# A helical minibinder against a DUF2397 family protein

The starting design is a 77-residue, three-helix minibinder lying against a largely helical surface of its target, a DUF2397 family protein from Bacillota.

Target sequence: MKINEKLTKPITEVNYLRAENVDRYRVIIRFFYEQYEKIQYWLYKEDVFEAMIQTGLFPDYTLDQCQSDLSSLTEWKNLIAIQDTSKVTSIEEFKNRKYRYQLSEYTIEIERMTLKLENLQVEGASLEPTLLERIQYQIMCIETLQDASMEEIHTWWKDLNANFIRLNQNYQDYIRTLNNAKAEEMMKTESFLLFKDTFNKTGYRHH

Starting binder: MSEELRREAAEFLRSLIDFLEALEDIEASEETIEELGEELIEAAKDFFEVLAEVLAEIYPDYDPEEVEDTLFDNFFG

Structure prediction before any mutation:
Amino acid sequence: MKINEKLTKPITEVNYLRAENVDRYRVIIRFFYEQYEKIQYWLYKEDVFEAMIQTGLFPDYTLDQCQSDLSSLTEWKNLIAIQDTSKVTSIEEFKNRKYRYQLSEYTIEIERMTLKLENLQVEGASLEPTLLERIQYQIMCIETLQDASMEEIHTWWKDLNANFIRLNQNYQDYIRTLNNAKAEEMMKTESFLLFKDTFNKTGYRHH
Amino acid sequence: MSEELRREAAEFLRSLIDFLEALEDIEASEETIEELGEELIEAAKDFFEVLAEVLAEIYPDYDPEEVEDTLFDNFFG
Repeated sequence: MKINEKLTKPITEVNYLRAENVDRYRVIIRFFYEQYEKIQYWLYKEDVFEAMIQTGLFPDYTLDQCQSDLSSLTEWKNLIAIQDTSKVTSIEEFKNRKYRYQLSEYTIEIERMTLKLENLQVEGASLEPTLLERIQYQIMCIETLQDASMEEIHTWWKDLNANFIRLNQNYQDYIRTLNNAKAEEMMKTESFLLFKDTFNKTGYRHH
Repeated sequence: MSEELRREAAEFLRSLIDFLEALEDIEASEETIEELGEELIEAAKDFFEVLAEVLAEIYPDYDPEEVEDTLFDNFFG
């Protein structure tokens, strides 16, 4: 394995995830990320403060705390801060210029990671009961295909396959999150492996 | 045929649920889990074969072997 500077360089942009006020920082970064996805890249302190109040999670939250939080996130390079100077027409406006903030590129990727981590246990912890019901319903409706157009038959088949692919991912994630040695051994049983091997051989040599 | 397909689909989905519920049950024996897994494999095979046959009757351009292979790959892959 070859070591390079990128591999061993500290990533200061993760500091907010372990900081004392992590609950506030994560909500702020989530708000920036949601606006980023709506193509609202630049936000002001007042936008952030209003969003924090509207959550109801921080009843005593103040503008001073919001400024402090934004300053910390800027210091850790989660936010890029720029002072709005292009439209100032007076000295008093210059003294009262507001900072605007946007997410750094590293922070966008970190928030995508935390979103994946949030959903990891939910997706793998339960089977989707509505998915099973939808598959069963699709099968029970097969009689309608006898009168259906070619396009309707192709759509039915495409949707059924998509639901089976989703079901495979759902039960695989369910098994893995259970961390169940019995399930892992069952997937290695002679019967299960022989069935998979026979199927792969048939599909590989399919004519 | 339509009745056989509905029966096989119900048996397949039931066997899947039974297998997954046994996996969640900390007290389930290894023997019980293996039995349910084998039942799931057999039920899946029976269901995919019937489904492929029915679909090929409705729309002959679907090759029943290709249909069965696709369903199997999508569920077990």

Residues numbered up to 77 are the binder's, and higher numbers are the target's. Helix 1 runs from target E143 past L132 toward Y174. Helix 2 reaches from M186 and F195 to I139 and I142, the following loop covers I153, and helix 3 lies along W157, F164 and Y171.

All structures and outcomes here are computed predictions, and none has been tested experimentally. Each variant is compared with the template, the best design so far.

## Helix 3 and the start of helix 1

The first variant combines R6F and N74F. R6 forms a salt bridge with target E143 and a hydrogen bond to the M140 backbone, while N74 hydrogen-bonds to N161 and lies against F164 and I165. Predicted affinity decreases, and the binder has no reliable placement. Losing the salt bridge or crowding position 74 with a ring could each be responsible.

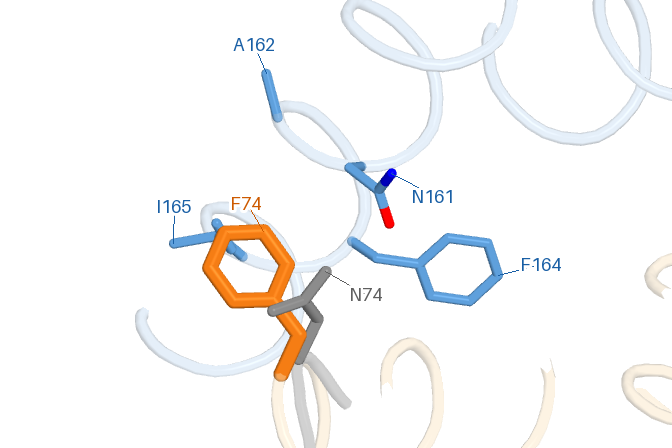
N74F, overlaid on the template's pose, near target N161, F164 and I165, with the old side chain gray, the new one orange and target residues blue. Only one of the repeated predictions is pictured each time, with dashes for its possible hydrogen bonds; the discussion ignores those that don't recur across predictions.

Next come L5A and E66F. L5 rests on target I139 and I142, and E66 has no lasting partner. Predicted affinity is essentially unchanged, so the template stays. A5 only grazes I139 and F66 finds no partner. R6 now reaches I139, perhaps making up for the smaller side chain.

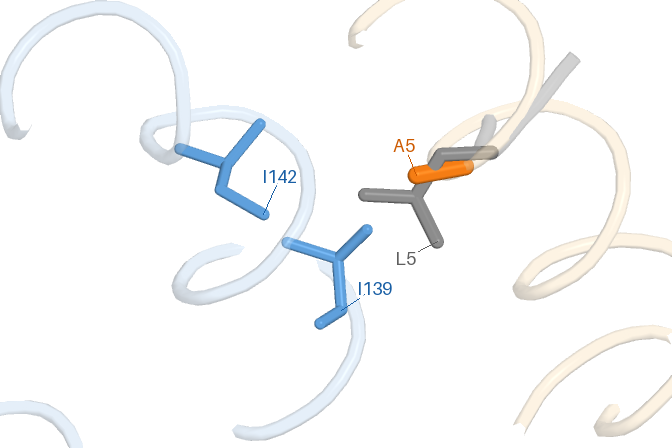
L5A beside target I139 and I142.

E68M and F72L both alter helix 3, where E68 makes no steady contact and F72 touches target F199. The predicted effect is neutral, and neither is kept. Neither new side chain engages the target, which suggests that the F199 contact contributes little here.

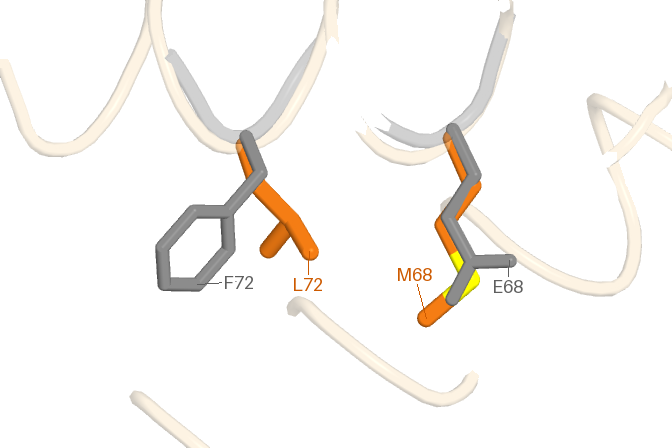
F72L and E68M, with the old binder overlaid on the new pose and no target residue close enough to draw.

## Around target W157 and Y171

L51F is paired with N74A. L51 touches only target I139, while N74 has its hydrogen bonds and its contacts with F164 and I165. Predicted affinity increases, and both mutations enter the template. F51 reaches I142, W156, W157 and L160, so the ring probably fills a hydrophobic hollow that leucine leaves partly empty. A74 still touches F164. The mutations share the credit, but the asparagine's hydrogen bonds are evidently dispensable in this pairing.

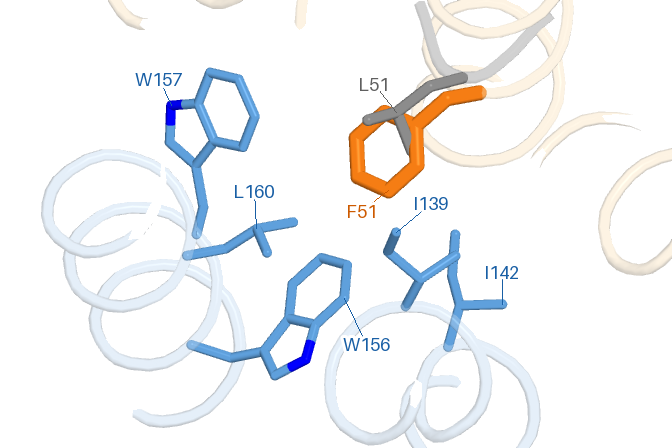
L51F among target I139, I142, W156, W157 and L160.

The next variant carries L20I and Y59F. L20 sits among target L127, Y171, Y174 and I175, and Y59 lies on M150 and I153. The predicted effect is strongly negative, with no dependable pose. Both changes are chemically mild, and the contacts do not explain the result.

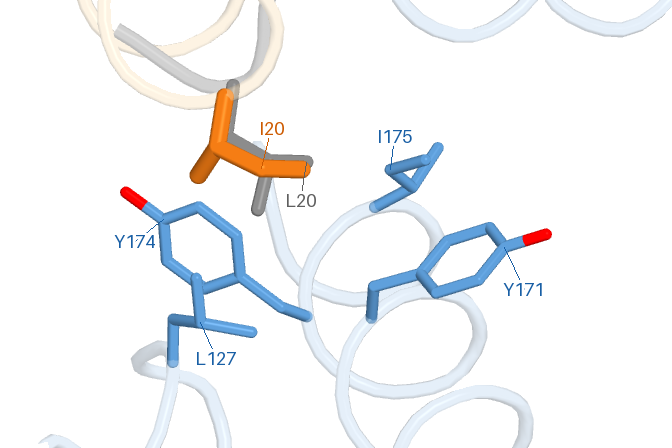
L20I with target L127, Y171, Y174 and I175.

Y59F appears again, now with L16F. L16 touches target L167, and Y59 still meets M150 and I153. This time predicted affinity increases, and the pair is carried forward. F16 spans L132, L167 and Y171, while F59 contacts L145 and I153. Nearby, L20 loses Y171 and Y174. The larger ring at 16 plausibly covers more nonpolar surface, though no variant tests it alone. Y59F has now accompanied opposite outcomes, so its partner matters.

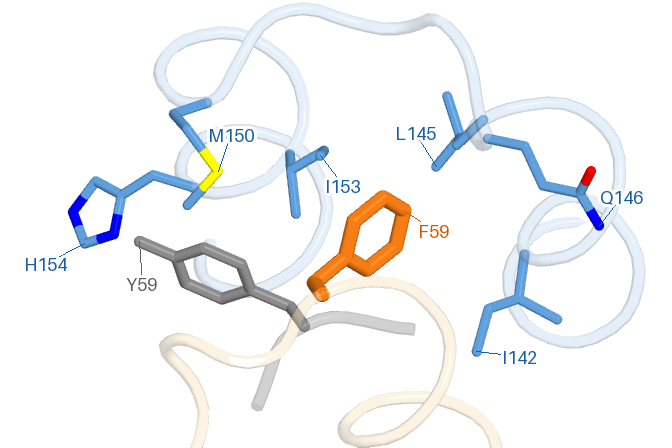
Y59F near target L145, M150, I153 and H154.

L5I and T70W follow. L5 now only brushes target I139 and I142, and T70 rests against W157. Predicted affinity decreases sharply, and the complex cannot be placed with confidence. Position 5 has already tolerated alanine, so suspicion falls on the bulky tryptophan, which may not fit against W157. An effect of isoleucine's branching cannot be excluded.

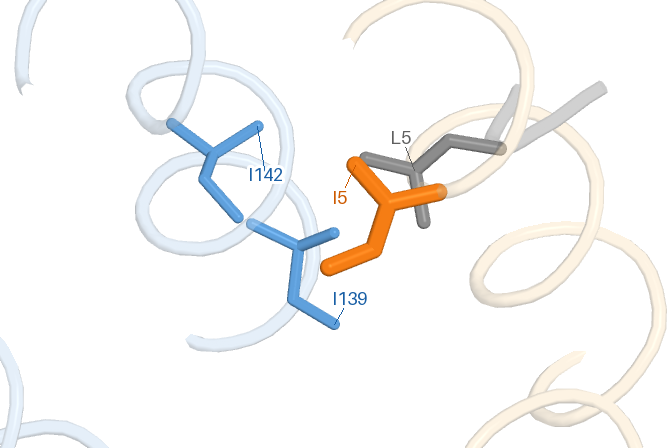
L5I next to target I139 and I142.

L20I returns alongside F47L and P64A. In this template L20 touches only target L127, F47 touches I139, and P64 has no steady contact. The predicted effect is positive, and all three join the template. The pose shifts: I20 meets L127, Y171 and Y174, L47 keeps I139, and F12 gains L167. A64 stays clear of the target but may suit helix 3 better than proline. Isoleucine at 20 is thus acceptable with these partners and with F16 in place, although the source of the gain is unresolved.

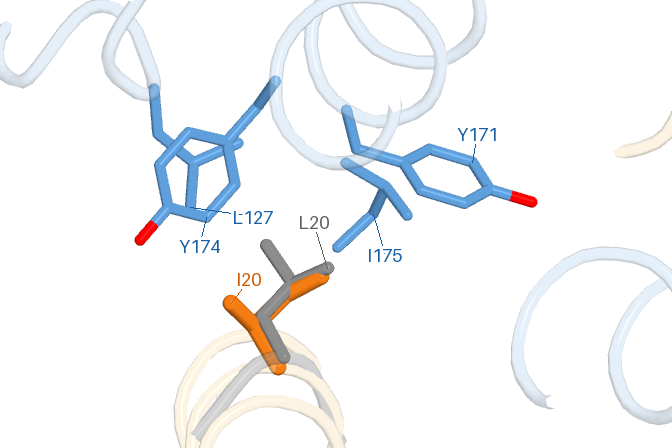
L20I against target L127, Y171 and Y174.

## Along the helices and the loop over I153

I20P comes with K45E. I20 contacts target L127, Y171 and Y174, whereas K45 just reaches T202. A large decrease in predicted affinity follows, and the pose becomes uncertain. Proline lacks the backbone hydrogen that a helix needs, so it probably distorts helix 1. The charge reversal at 45 may also contribute.

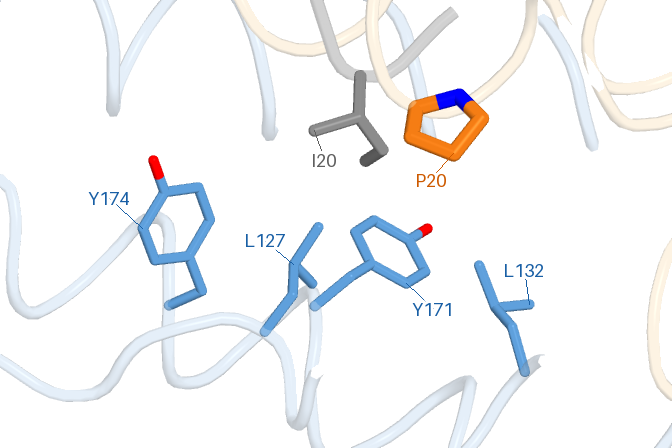
I20P, overlaid on the template's pose, near target L127, L132, Y171 and Y174.

In the variant with E34D and L71Y, the outgoing E34 skims target L194 and L71 nestles against W157 and F164. The predicted effect is heavily negative, and no trustworthy pose emerges. Tyrosine may be too large and polar for the space between those rings. Aspartate also favors helices less than glutamate does, so the blame cannot be assigned.

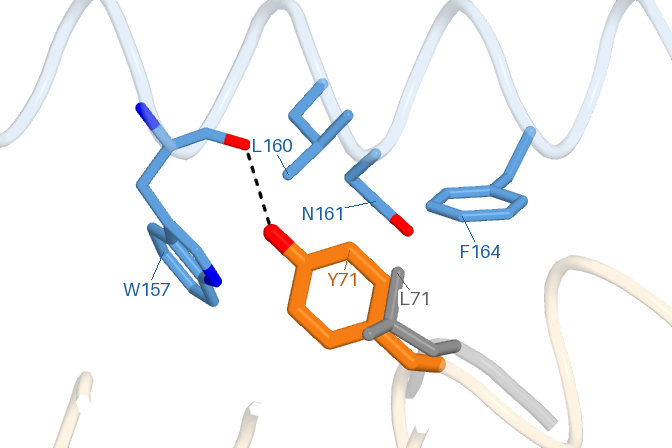
L71Y among target W157, L160, N161 and F164.

F59N and Y62L change the loop after helix 2. F59 lies on target L145, Q146 and I153, and Y62 on I153 and W157. Predicted affinity decreases greatly. N59 touches M150 and I153, L62 retains only W157, and the distant F12, I17 and L47 lose contacts too. The two rings probably cover this patch in a way that steadies the whole binder.

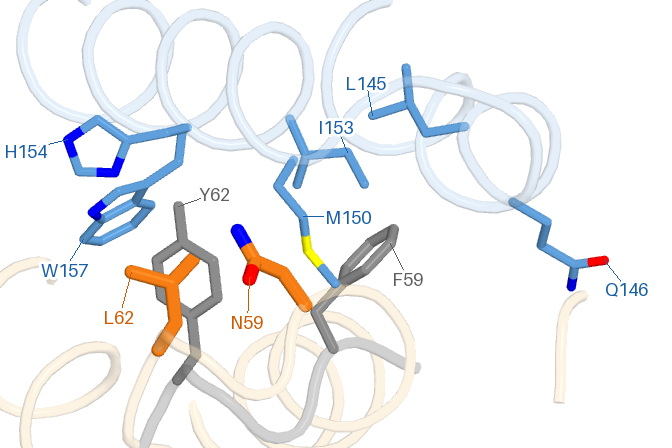
F59N and Y62L with target L145, Q146, M150, I153 and W157.

S2T, F19K and F51W arrive together. S2 hydrogen-bonds to target E143, F19 grazes L194, and F51 is surrounded by I139, I142, W156, W157 and L160. The predicted effect is very negative, leaving no confidently placed complex. Tryptophan may overfill a hollow that suits phenylalanine, or lysine at 19 may disturb the binder's own hydrophobic packing.

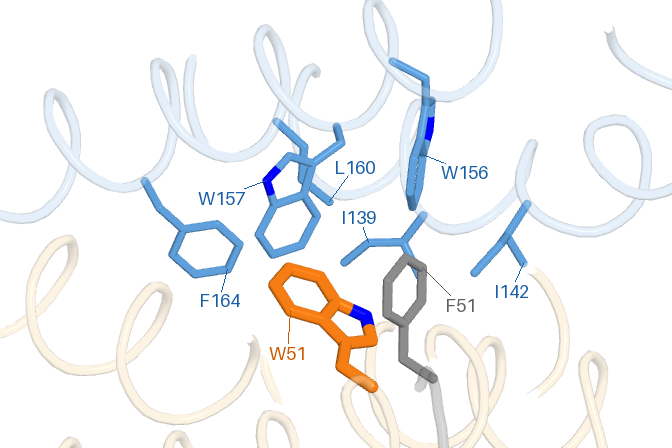
F51W among target I139, I142, W156, W157, L160 and F164.

F12H is combined with K45E. F12 rests on target F164 and L167, and K45 lightly touches T202. Predicted affinity decreases steeply, again without a reliable pose. Histidine is polar for so oily a site. However, both variants containing K45E fare badly, so the charge reversal is an equally fair suspect.

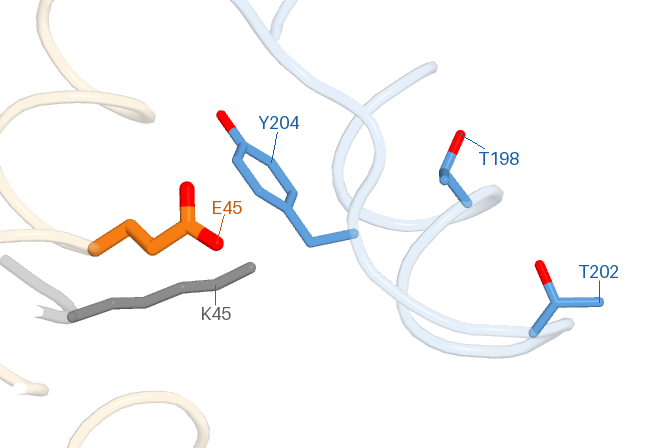
K45E near target T198, T202 and Y204.

## The rim and its neighboring patches

I17N and I58L replace isoleucines that touch target L132 and Q146, respectively. Predicted affinity increases, and this variant becomes the template. N17 hardly reaches L132, while L58 turns to I142 and K45 gains F199. Meanwhile I41 loses T198 and F51 loses I142. Leucine may be better matched to nonpolar I142 than isoleucine is to Q146, but these exchanges do not clearly explain the gain.

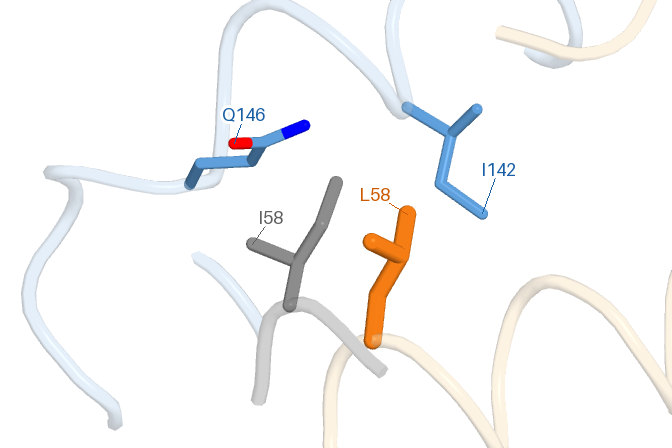
I58L with target I142 and Q146.

The next set is S2L, D46E and E49R. S2 now barely meets target E143, D46 has no steady partner, and E49 lies against Y204. Predicted affinity holds about level, and the template is retained. L2 leans on E143 and L5 gains M140, but R49 leaves Y204, K45 loses F199, and E46 remains free. These peripheral changes may be minor or may cancel out.

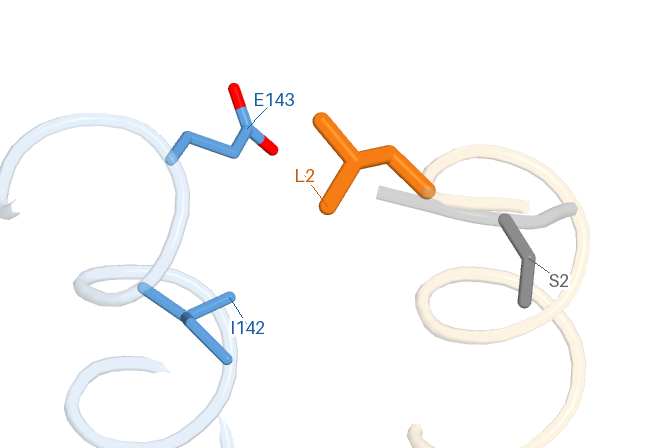
S2L beside target I142 and E143.

F16L, K45Q and F75M are tried together. F16 contacts target L132, L167 and Y171, and K45 lies along F199 and Y204. F75 touches F164, L167 and Y171, with a backbone hydrogen bond to Y171. The result is a large negative predicted effect. L16 loses Y171, Q45 loses its partners, and M75 keeps its neighbors but not the hydrogen bond. Removing two rings beside Y171 probably loosens that patch, though K45Q may share the blame.

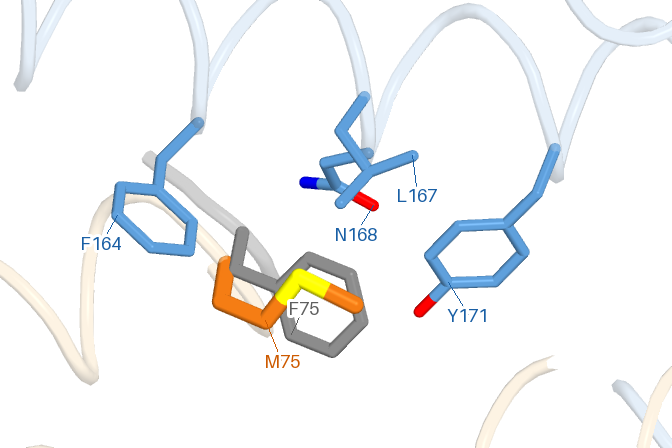
F75M with target F164, L167, N168 and Y171.

F19Y and G37Y alter positions that each just brush target M186. Little changes in predicted affinity, and neither is adopted. Both tyrosines skim Y171, and Y19 also skims I175. F51 regains I142, while I41 loses F195, and K45 and F72 lose F199. The added bulk seems to rearrange contacts without improving the fit.

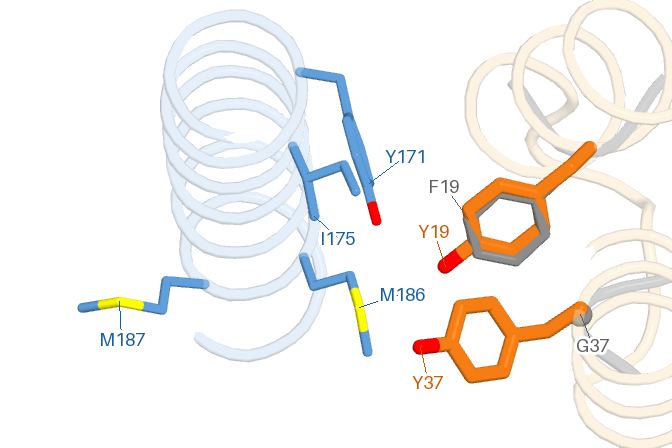
F19Y and G37Y near target Y171, I175, M186 and M187.

A22G and E31A involve residues with no lasting target contact. Predicted affinity decreases drastically, and the pose is no longer dependable. Interface contacts offer no explanation. Glycine is a poor helix former, so it may weaken helix 1 and affect the interface indirectly.

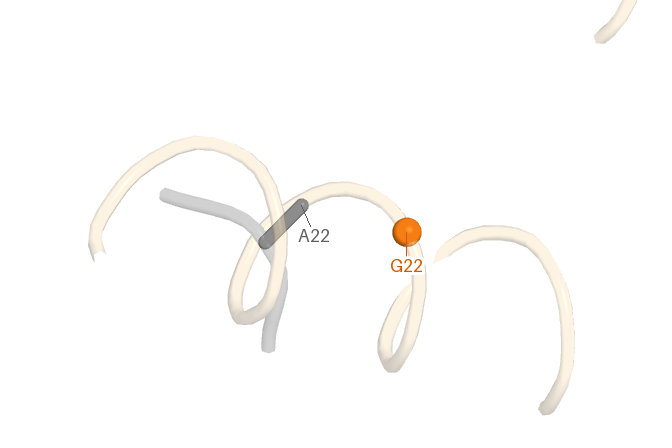
A22G, overlaid on the template's pose, with no target residue close enough to draw.

## What the target wants from a binder

The best design is the template formed by the I17N and I58L variant. It carries L16F, I17N, L20I, F47L, L51F, I58L, Y59F, P64A and N74A. Its predicted affinity is far higher than the starting design's, and its interface is modelled with confidence.

Final binder: MSEELRREAAEFLRSFNDFIEALEDIEASEETIEELGEELIEAAKDLFEVFAEVLAELFPDYDAEEVEDTLFDAFFG

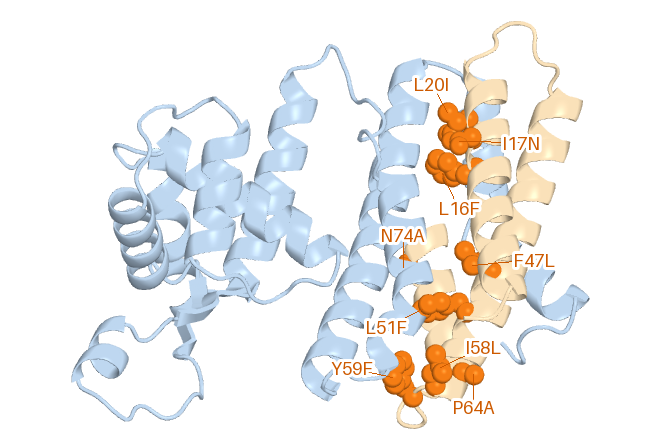
The final complex, with the target pale blue, the binder pale orange and side chains that differ from the start as orange spheres.

The predictions favor closely fitted hydrophobic side chains across several patches, although every preference comes from mutations made in combination. Phenylalanine at binder position 51 suits the hollow formed by target I139, W156, W157 and L160. Rings at 12, 16 and 75 cover L132, F164, L167 and Y171, and rings at 59 and 62 cover I153 and its neighbors.

Aliphatic side chains complete the fit, with isoleucine at 20 against target L127, leucine at 47 and 58 against I139 and I142, and leucine at 71 against W157 and F164. Compact residues are favored at 70 and 74. At the rim, lysine at 45 lies along F199 and Y204, and every variant replacing it fares badly. Positions 2, 46, 49, 66, 68 and 72 appear more forgiving.

The predictions argue against extra bulk at 70, 71 and 74, tryptophan at 51, polar replacements for the rings at 12 and 59, and proline or glycine within helix 1. Even a mild mutation is best judged together with the changes around it.